Q: The target is hydroxysteroid 17-beta dehydrogenase 6, from Theria: MLLYLAALVGLYYLVRWYRERQVVSHLHDTYIFITGCDSGFGNLLARQLDMRGLRVLAACLTEEGAEKLRKRASERLETVILDVTQTESIAAATEWVKERVGDRGLWGLVNNAGISPRITLSEWQKTEDFVNIFKVNLIGMTEVTLNMLPLVRKARGRIVNVASVMGRVAMSPASYSCSKYGVEAFSDVLR

The starting minibinder is: MPIMNLLEADSPELARAFVREVREQRGDPDLETEIIGVVRNREEDREIAEAYRDEGVEVIYVDD

Structure prediction before any mutation:
């Protein structure tokens, strides 16, 4: 009985292992576009998905941020400069993505924004400042989404928006845990 | 599939406000939105988790 039960457990893990490898091989043809990859959640998510074999298209605000990310990623990961407050920058990045995904489309779109006021004086004023910053970020995220939506629909993909309050000094362990949940949000599509 | 919004706030008031702003966002009527509240600490941020739940929003904890 014990040997039979051990064999069943072993078979379960072998089947699970085999399925996970098949998912990885399909992931090399699967594209995800992530904004805000200079640091924080976007940087961590980009690296986590790259390690899993996806084709990560990472948008950074600065070339310094892009170079830092590329040094910590595989050669599959590509970067583009994107300022989500500039319509022309969004349009240019959209064409850049379109060239790369082709007929496969965009399997995932991750809009990522950190929320931090310039000055924090009181709890009450801090709330209003954060809400106003969040409203502005929603406008940019919406414009990126509308530009990328035809590509996402082509792949029957997913859109994930992330908004996180950033501390003044540190991206906390929360950025790592949020990137883990970002990976899990795509796990249904990785079947 | 819907647009998933992961919202992490540092106070109950902000959590409620973020949820309301996402719900008031005008977008393509063919796009459904879903909201998940991200809570950093199960013990210290109980009031934030309650704020999300009061808004009908599912919560996940990052310290697990």
């Amino acid at each position: 009985m014990l040997l039979y039960l051990a064999a069943l457990v072993g078979l379960y893990y072998l089947v699970r292992w085999y399925r996970e490898r098949q998912v990885v091989s399909h992931l090399h043809d699967t594209y995800i576009f992530i904004t805000g990859c200079d640091s924080g959640f976007g940087n961590l998510l980009a690296r986590q998905l790259d390690m899993r074999g996806l084709r990560v298209l990472a948008a950074c605000l600065t070339e310094e941020g892009a170079e830092k990310l590329r040094k910590r990623a595989s050669e599959r990961l590509e970067t583009v400069i994107l300022d989500v407050t500039q319509t022309e920058s969004i349009a240019a990045a959209t064409e850049w993505v379109k060239e790369r995904v082709g007929d496969r489309g965009l399997w995932g779109l991750v809009n990522n924004a950190g929320i931090s006021p310039r000055i924090t004086l009181s709890e009450w004023q801090k709330t209003e400042d954060f809400v106003n910053i969040f409203k502005v970020n929603l406008i940019g995220m919406t414009e990126v989404t509308l530009n990328m939506l035809p590509l996402v629909r082509k792949a029957r993909g997913r859109i994930v928006n992330v908004a996180s309050v950033m501390g003044r000094v540190a991206m906390s362990p929360a950025s790592y845990s949020c990137s883990k949940y970002g990976v899990e949000a795509f796990s249904d599509v990785l079947r | 599939m819907p647009i998933m919004n992961l919202l992490e706030a540092d106070s109950p008031e902000l959590a409620r406000a973020f949820v309301r702003e996402v719900r008031e966002q005008r977008g393509d009527p063919d796009l459904e939105t879903e909201i998940i509240g991200v809570v950093r600490n199960r013990e210290e941020d109980r009031e934030i988790a309650e704020a999300y739940r009061d808004e009908g929003v599912e919560v996940i904890y990052v310290d697990d």

A: Every structure and binding verdict here is a prediction from a modeled interface, not a measurement.

Q: The first trial puts methionine in place of the binder's Glu8, which hydrogen-bonds to the target's Ser164 and Val165. What happens?

A: The variant is expected to be a weaker binder. Met8 keeps its backbone bonds to target Ala163 and Val165, but the binder shifts and Met8 meets target Leu2 and Ala6. Losing glutamate's side-chain hydrogen bonds probably explains the drop.

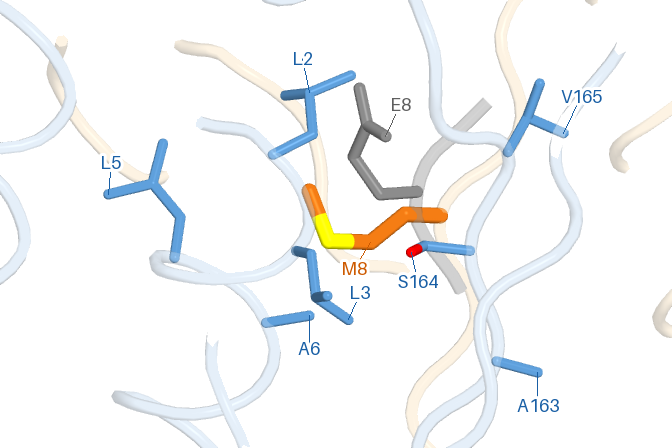
Methionine in place of Glu8 near target Ala163, Ser164 and Val165, with the old side chain gray, the new orange and target residues blue. These views use one predicted model apiece and draw its polar contacts as dashes; the discussion ignores those that don't recur across predictions.

Q: What about leucine in place of Ala17, serine in place of Gln25 and glutamate in place of Ile60? The originals respectively graze target Val131, contact Leu138 and Thr142, and rest on Tyr181.

A: Together they are computed to be unfavorable. Leu17 packs against Val131 and Glu60 hydrogen-bonds to Tyr181, but Ser25 no longer reaches Thr142. Shorter reach, or a charge beside an aromatic ring, may be responsible.

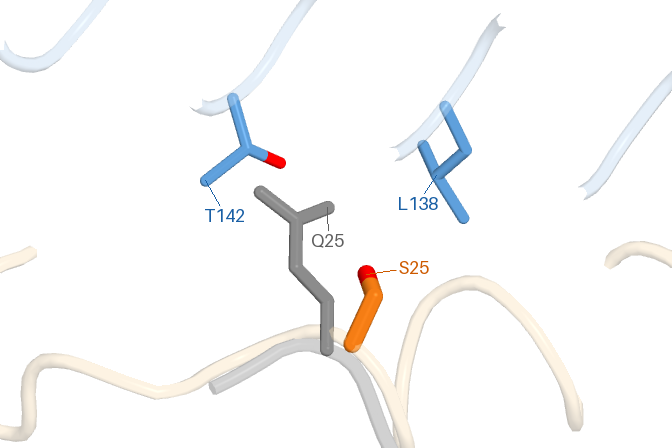
Serine in place of Gln25, with target Leu138 and Thr142.

Q: Next come glutamate in place of Met1, serine in place of Leu6 and phenylalanine in place of Leu14. These contact target Arg158, Val160 and Val162, and Thr127 and Phe130, respectively.

A: This is predicted to be very harmful, leaving no reliable pose. Two hydrophobic strand residues turning polar is a plausible cause, though no mutation is isolated.

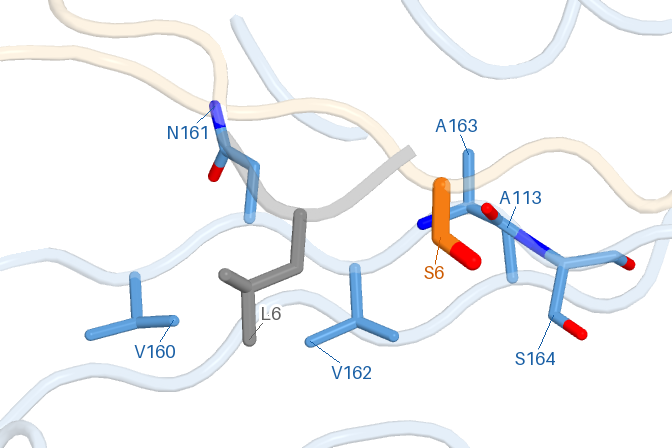
Serine in place of Leu6, overlaid on the working design's pose, with target Val160, Asn161 and Val162.

Q: And alanine in place of both Leu14 and Glu21, with tyrosine in place of Asp28? Leu14 touches target Thr127 and Phe130, while the acids form salt bridges with Lys135 and Arg153.

A: The score is about level, so the working design stays. Both bridges disappear, but Tyr28 hydrogen-bonds to target Thr142 and packs against Thr145. Gains may offset losses.

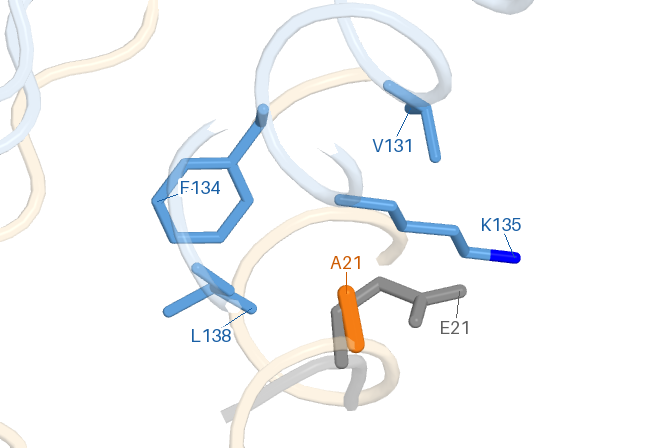
Alanine in place of Glu21, with target Val131, Phe134 and Lys135.

Q: What of tryptophan in place of Leu7, glutamine in place of Glu13 and methionine in place of Asp28? Leu7 leans on target Phe134, Glu13 brushes Thr127, and Asp28 pairs with Arg153.

A: A much weaker binder is expected, with no dependable placement. The previous trial tolerated losing Asp28's bridge, so tryptophan's bulk is the likelier suspect.

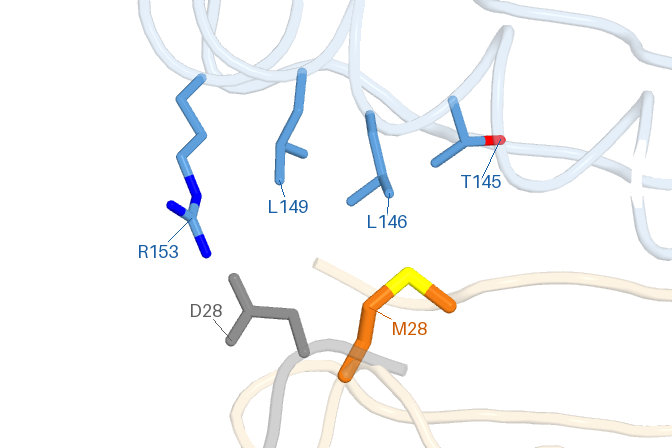
Methionine in place of Asp28, overlaid on the working design's pose, with target Leu149 and Arg153.

Q: Now take leucine in place of Asp10, phenylalanine in place of Val38 and leucine in place of Ile60. The originals touch target Val165, Cys178 (faintly) and Tyr181.

A: That is inferior by the score. The new residues pack against target Met166, Cys178 and Tyr181, but binder Glu8 loses its hydrogen bonds to Val165. Fraying at that end of the strand may outweigh the packing.

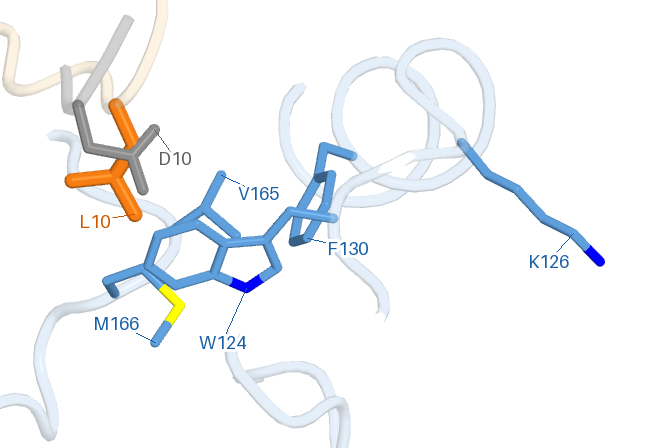
Leucine in place of Asp10, with target Val165 and Met166.

Q: How about isoleucine in place of Leu6, leucine in place of Asp30 and alanine in place of Val62? Leu6 lies on target Val160 and Val162, Asp30 skims Arg153, and Val62 contacts Ala174 and Ser177.

A: These are predicted to be harmless but no improvement. The binder shifts, with Ile6 keeping its backbone bonds and meeting target Ala6 and Val9. Binder Asp10 gains a salt bridge with target Arg168 while Ile60 leaves Tyr181, perhaps an even trade.

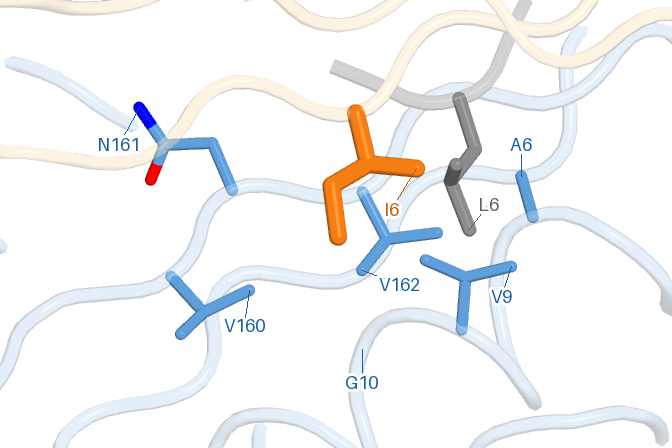
Isoleucine in place of Leu6, with target Ala6, Val9, Val160 and Val162.

Q: Suppose isoleucine in place of Leu6 comes with isoleucine in place of Phe18 and serine in place of Val62? Phe18 sits against target Ile115, Phe134 and Val165.

A: The combination is computed to be favorable and becomes the working design. Ile18 still packs against Phe134 and Val165, while Ser62 has little contact. The pose shifts, bringing binder Glu8 and Asp10 onto target Met166, with Asp10 hydrogen-bonding to Gly167's backbone. This reseating may be the benefit, but no single mutation can be credited.

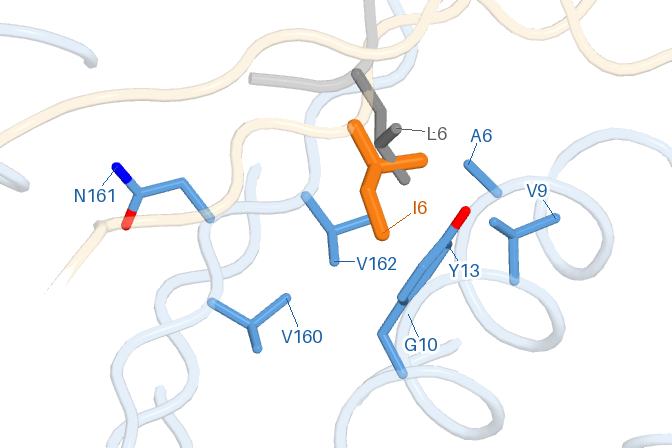
Isoleucine in place of Leu6, with target Val160, Asn161 and Val162.

Q: What does valine in place of Ile3, which rests on target Ile159, do?

A: It is expected to give a stronger binder and is carried forward. Val3 keeps that contact, binder Met1 gains target Leu149 and Ile159, and Asp30 forms a salt bridge with Arg153. The smaller side chain probably lets its neighbors settle closer.

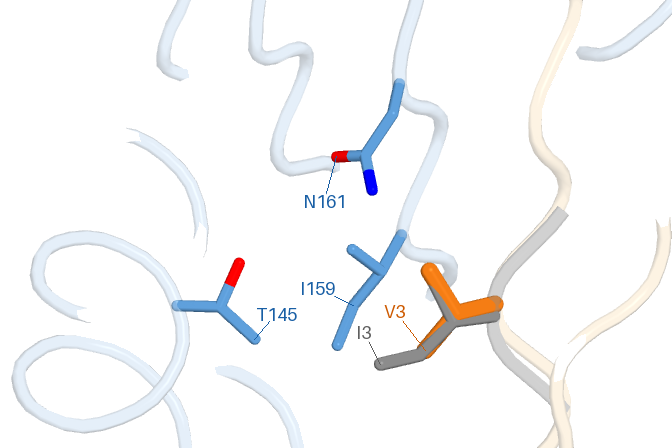
Valine in place of Ile3, with target Thr145, Ile159 and Asn161.

Q: Then phenylalanine in place of Met1, isoleucine in place of Val3 and tryptophan in place of Ile18? Met1 touches target Leu149, Val152, Arg153 and Ile159, Val3 touches Ile159, and Ile18 touches Phe134 and Val165.

A: By the score, this is far inferior. Phe1 and Ile3 keep the same partners, and Trp18 adds target Ile115, Ala163 and Ser164. However, binder Val22 loses Leu138 and Gln25 loses its packing on Thr142. The added bulk may prop the helix away, besides undoing the previous gain.

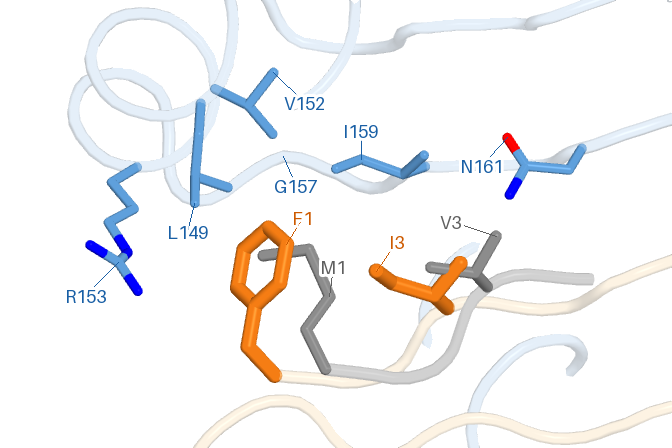
Phenylalanine in place of Met1 and isoleucine in place of Val3, with target Leu149, Val152, Arg153 and Ile159.

Q: And tyrosine in place of Val38, which has no consistent target contact?

A: The mutation is predicted to be harmful. Tyr38 packs against target Ala174, Ser177 and Cys178 and hydrogen-bonds to Ser177, so the contacts don't explain the result. The earlier phenylalanine variant also fell behind, hinting that rings fit poorly here.

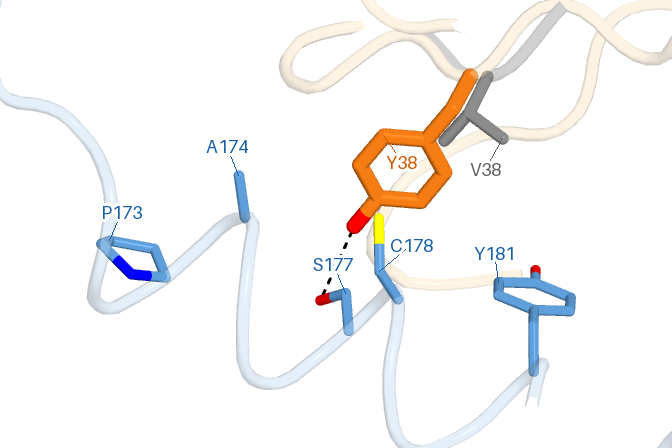
Tyrosine in place of Val38, with target Ala174, Ser177 and Cys178.

Q: What about arginine in place of Ala9, proline in place of Glu21 and glutamine in place of Leu31? Ala9 grazes target Val165, Glu21 lies along Val131, Phe134 and Lys135, and Leu31 meets Leu149.

A: They are computed to be strongly unfavorable, and no trustworthy pose emerges. Proline could break the helix, glutamine weaken a hydrophobic contact, or arginine crowd the strand.

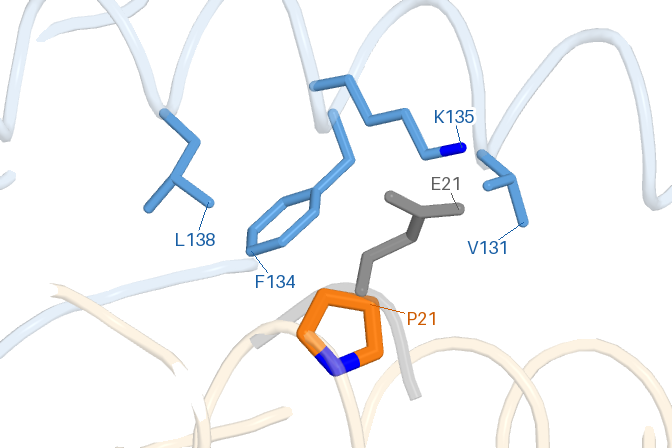
Proline in place of Glu21, with target Val131, Phe134 and Lys135.

Q: Consider arginine in place of Ala9 with valine in place of Gln25 and glutamate in place of Asp30. Gln25 contacts target Leu138 and Thr142, and Asp30 pairs with Arg153.

A: The variant is expected to be a far weaker binder, again without a credible pose. Arg9 is common to both trials, which casts suspicion on it without proving anything.

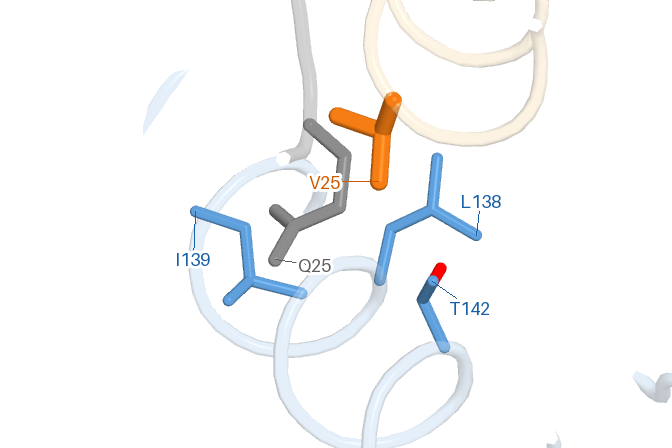
Valine in place of Gln25, with target Leu138, Ile139 and Thr142.

Q: What about just isoleucine in place of Gln25, which packs against target Leu138 and hydrogen-bonds to Thr142?

A: It is computed to be neutral and is not kept. Ile25 loses the hydrogen bond but packs against Leu138, Ile139 and Thr142, so hydrophobic contact apparently compensates.

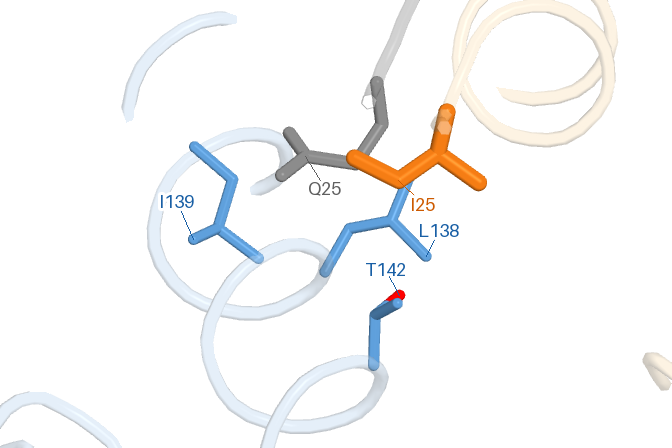
Isoleucine in place of Gln25, with target Leu138, Ile139 and Thr142.

Q: And valine in place of Ile6, tyrosine in place of Ala9 and asparagine in place of Asp10? Ile6 rests on target Tyr181, Ala9 brushes Val165, and Asp10 grips the stretch from Met166 to Arg168.

A: The set is predicted to be very harmful. Val6 trades Tyr181 for target Ala6 and Val9, Tyr9 presses against Ala163 and Val165, and Asn10 loses its hydrogen bonds. Binder Ile18 also leaves Val165. A large residue at position 9 may displace its neighbors, consistent with both arginine trials.

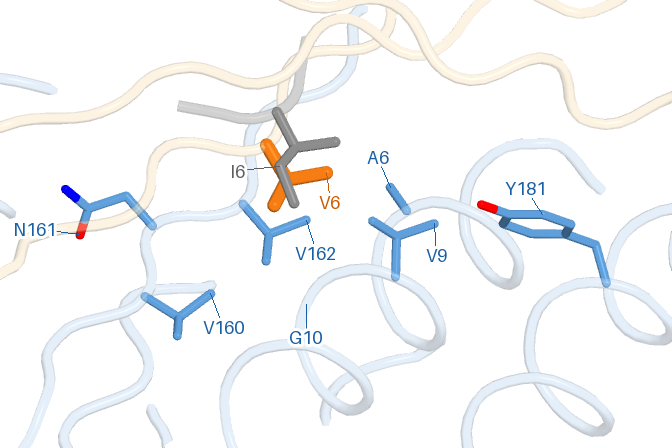
Valine in place of Ile6, with target Ala6, Val9 and Tyr181.

Q: Which design is best overall?

A: The one carrying Val3, Ile6, Ile18 and Ser62, expected to be a stronger binder than the start: MPVMNILEADSPELARAIVREVREQRGDPDLETEIIGVVRNREEDREIAEAYRDEGVEVIYSDD

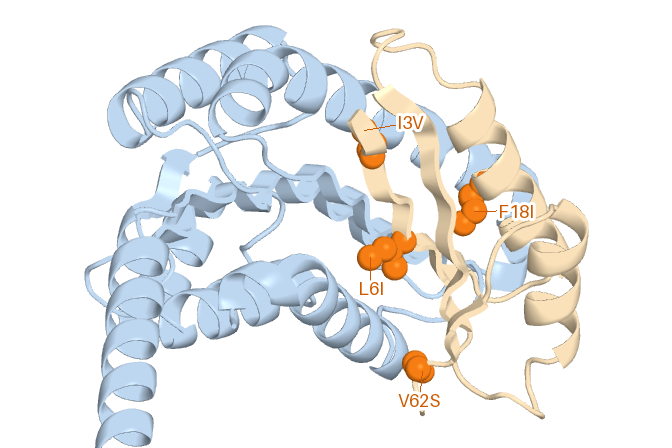
The whole final complex, with the target pale blue, the binder pale orange and side chains that differ from the start as orange spheres.

Q: What does this target want from a binder?

A: The predictions favor a strand whose positions 4, 6 and 8 pair backbone to backbone with the target's Ile159 to Val165. Along it, the binder's Met1 and compact Val3 cover target Ile159, Ile6 meets Tyr181, and Glu8 and Asp10 hydrogen-bond to the stretch from Ser164 to Arg168.

On the binder's helix, they favor moderate hydrophobic side chains at 18 and 22 against target Phe134. Position 25 accepts glutamine or isoleucine against Leu138 and Thr142, and the acids at 28 and 30 pair with Arg153, though those bridges may be dispensable.

They disfavor methionine at 8 and aromatic rings at 38. With less certainty, since the mutations came in groups, avoid bulk at 7, 9 and 18, serine at 6 and proline within the helix.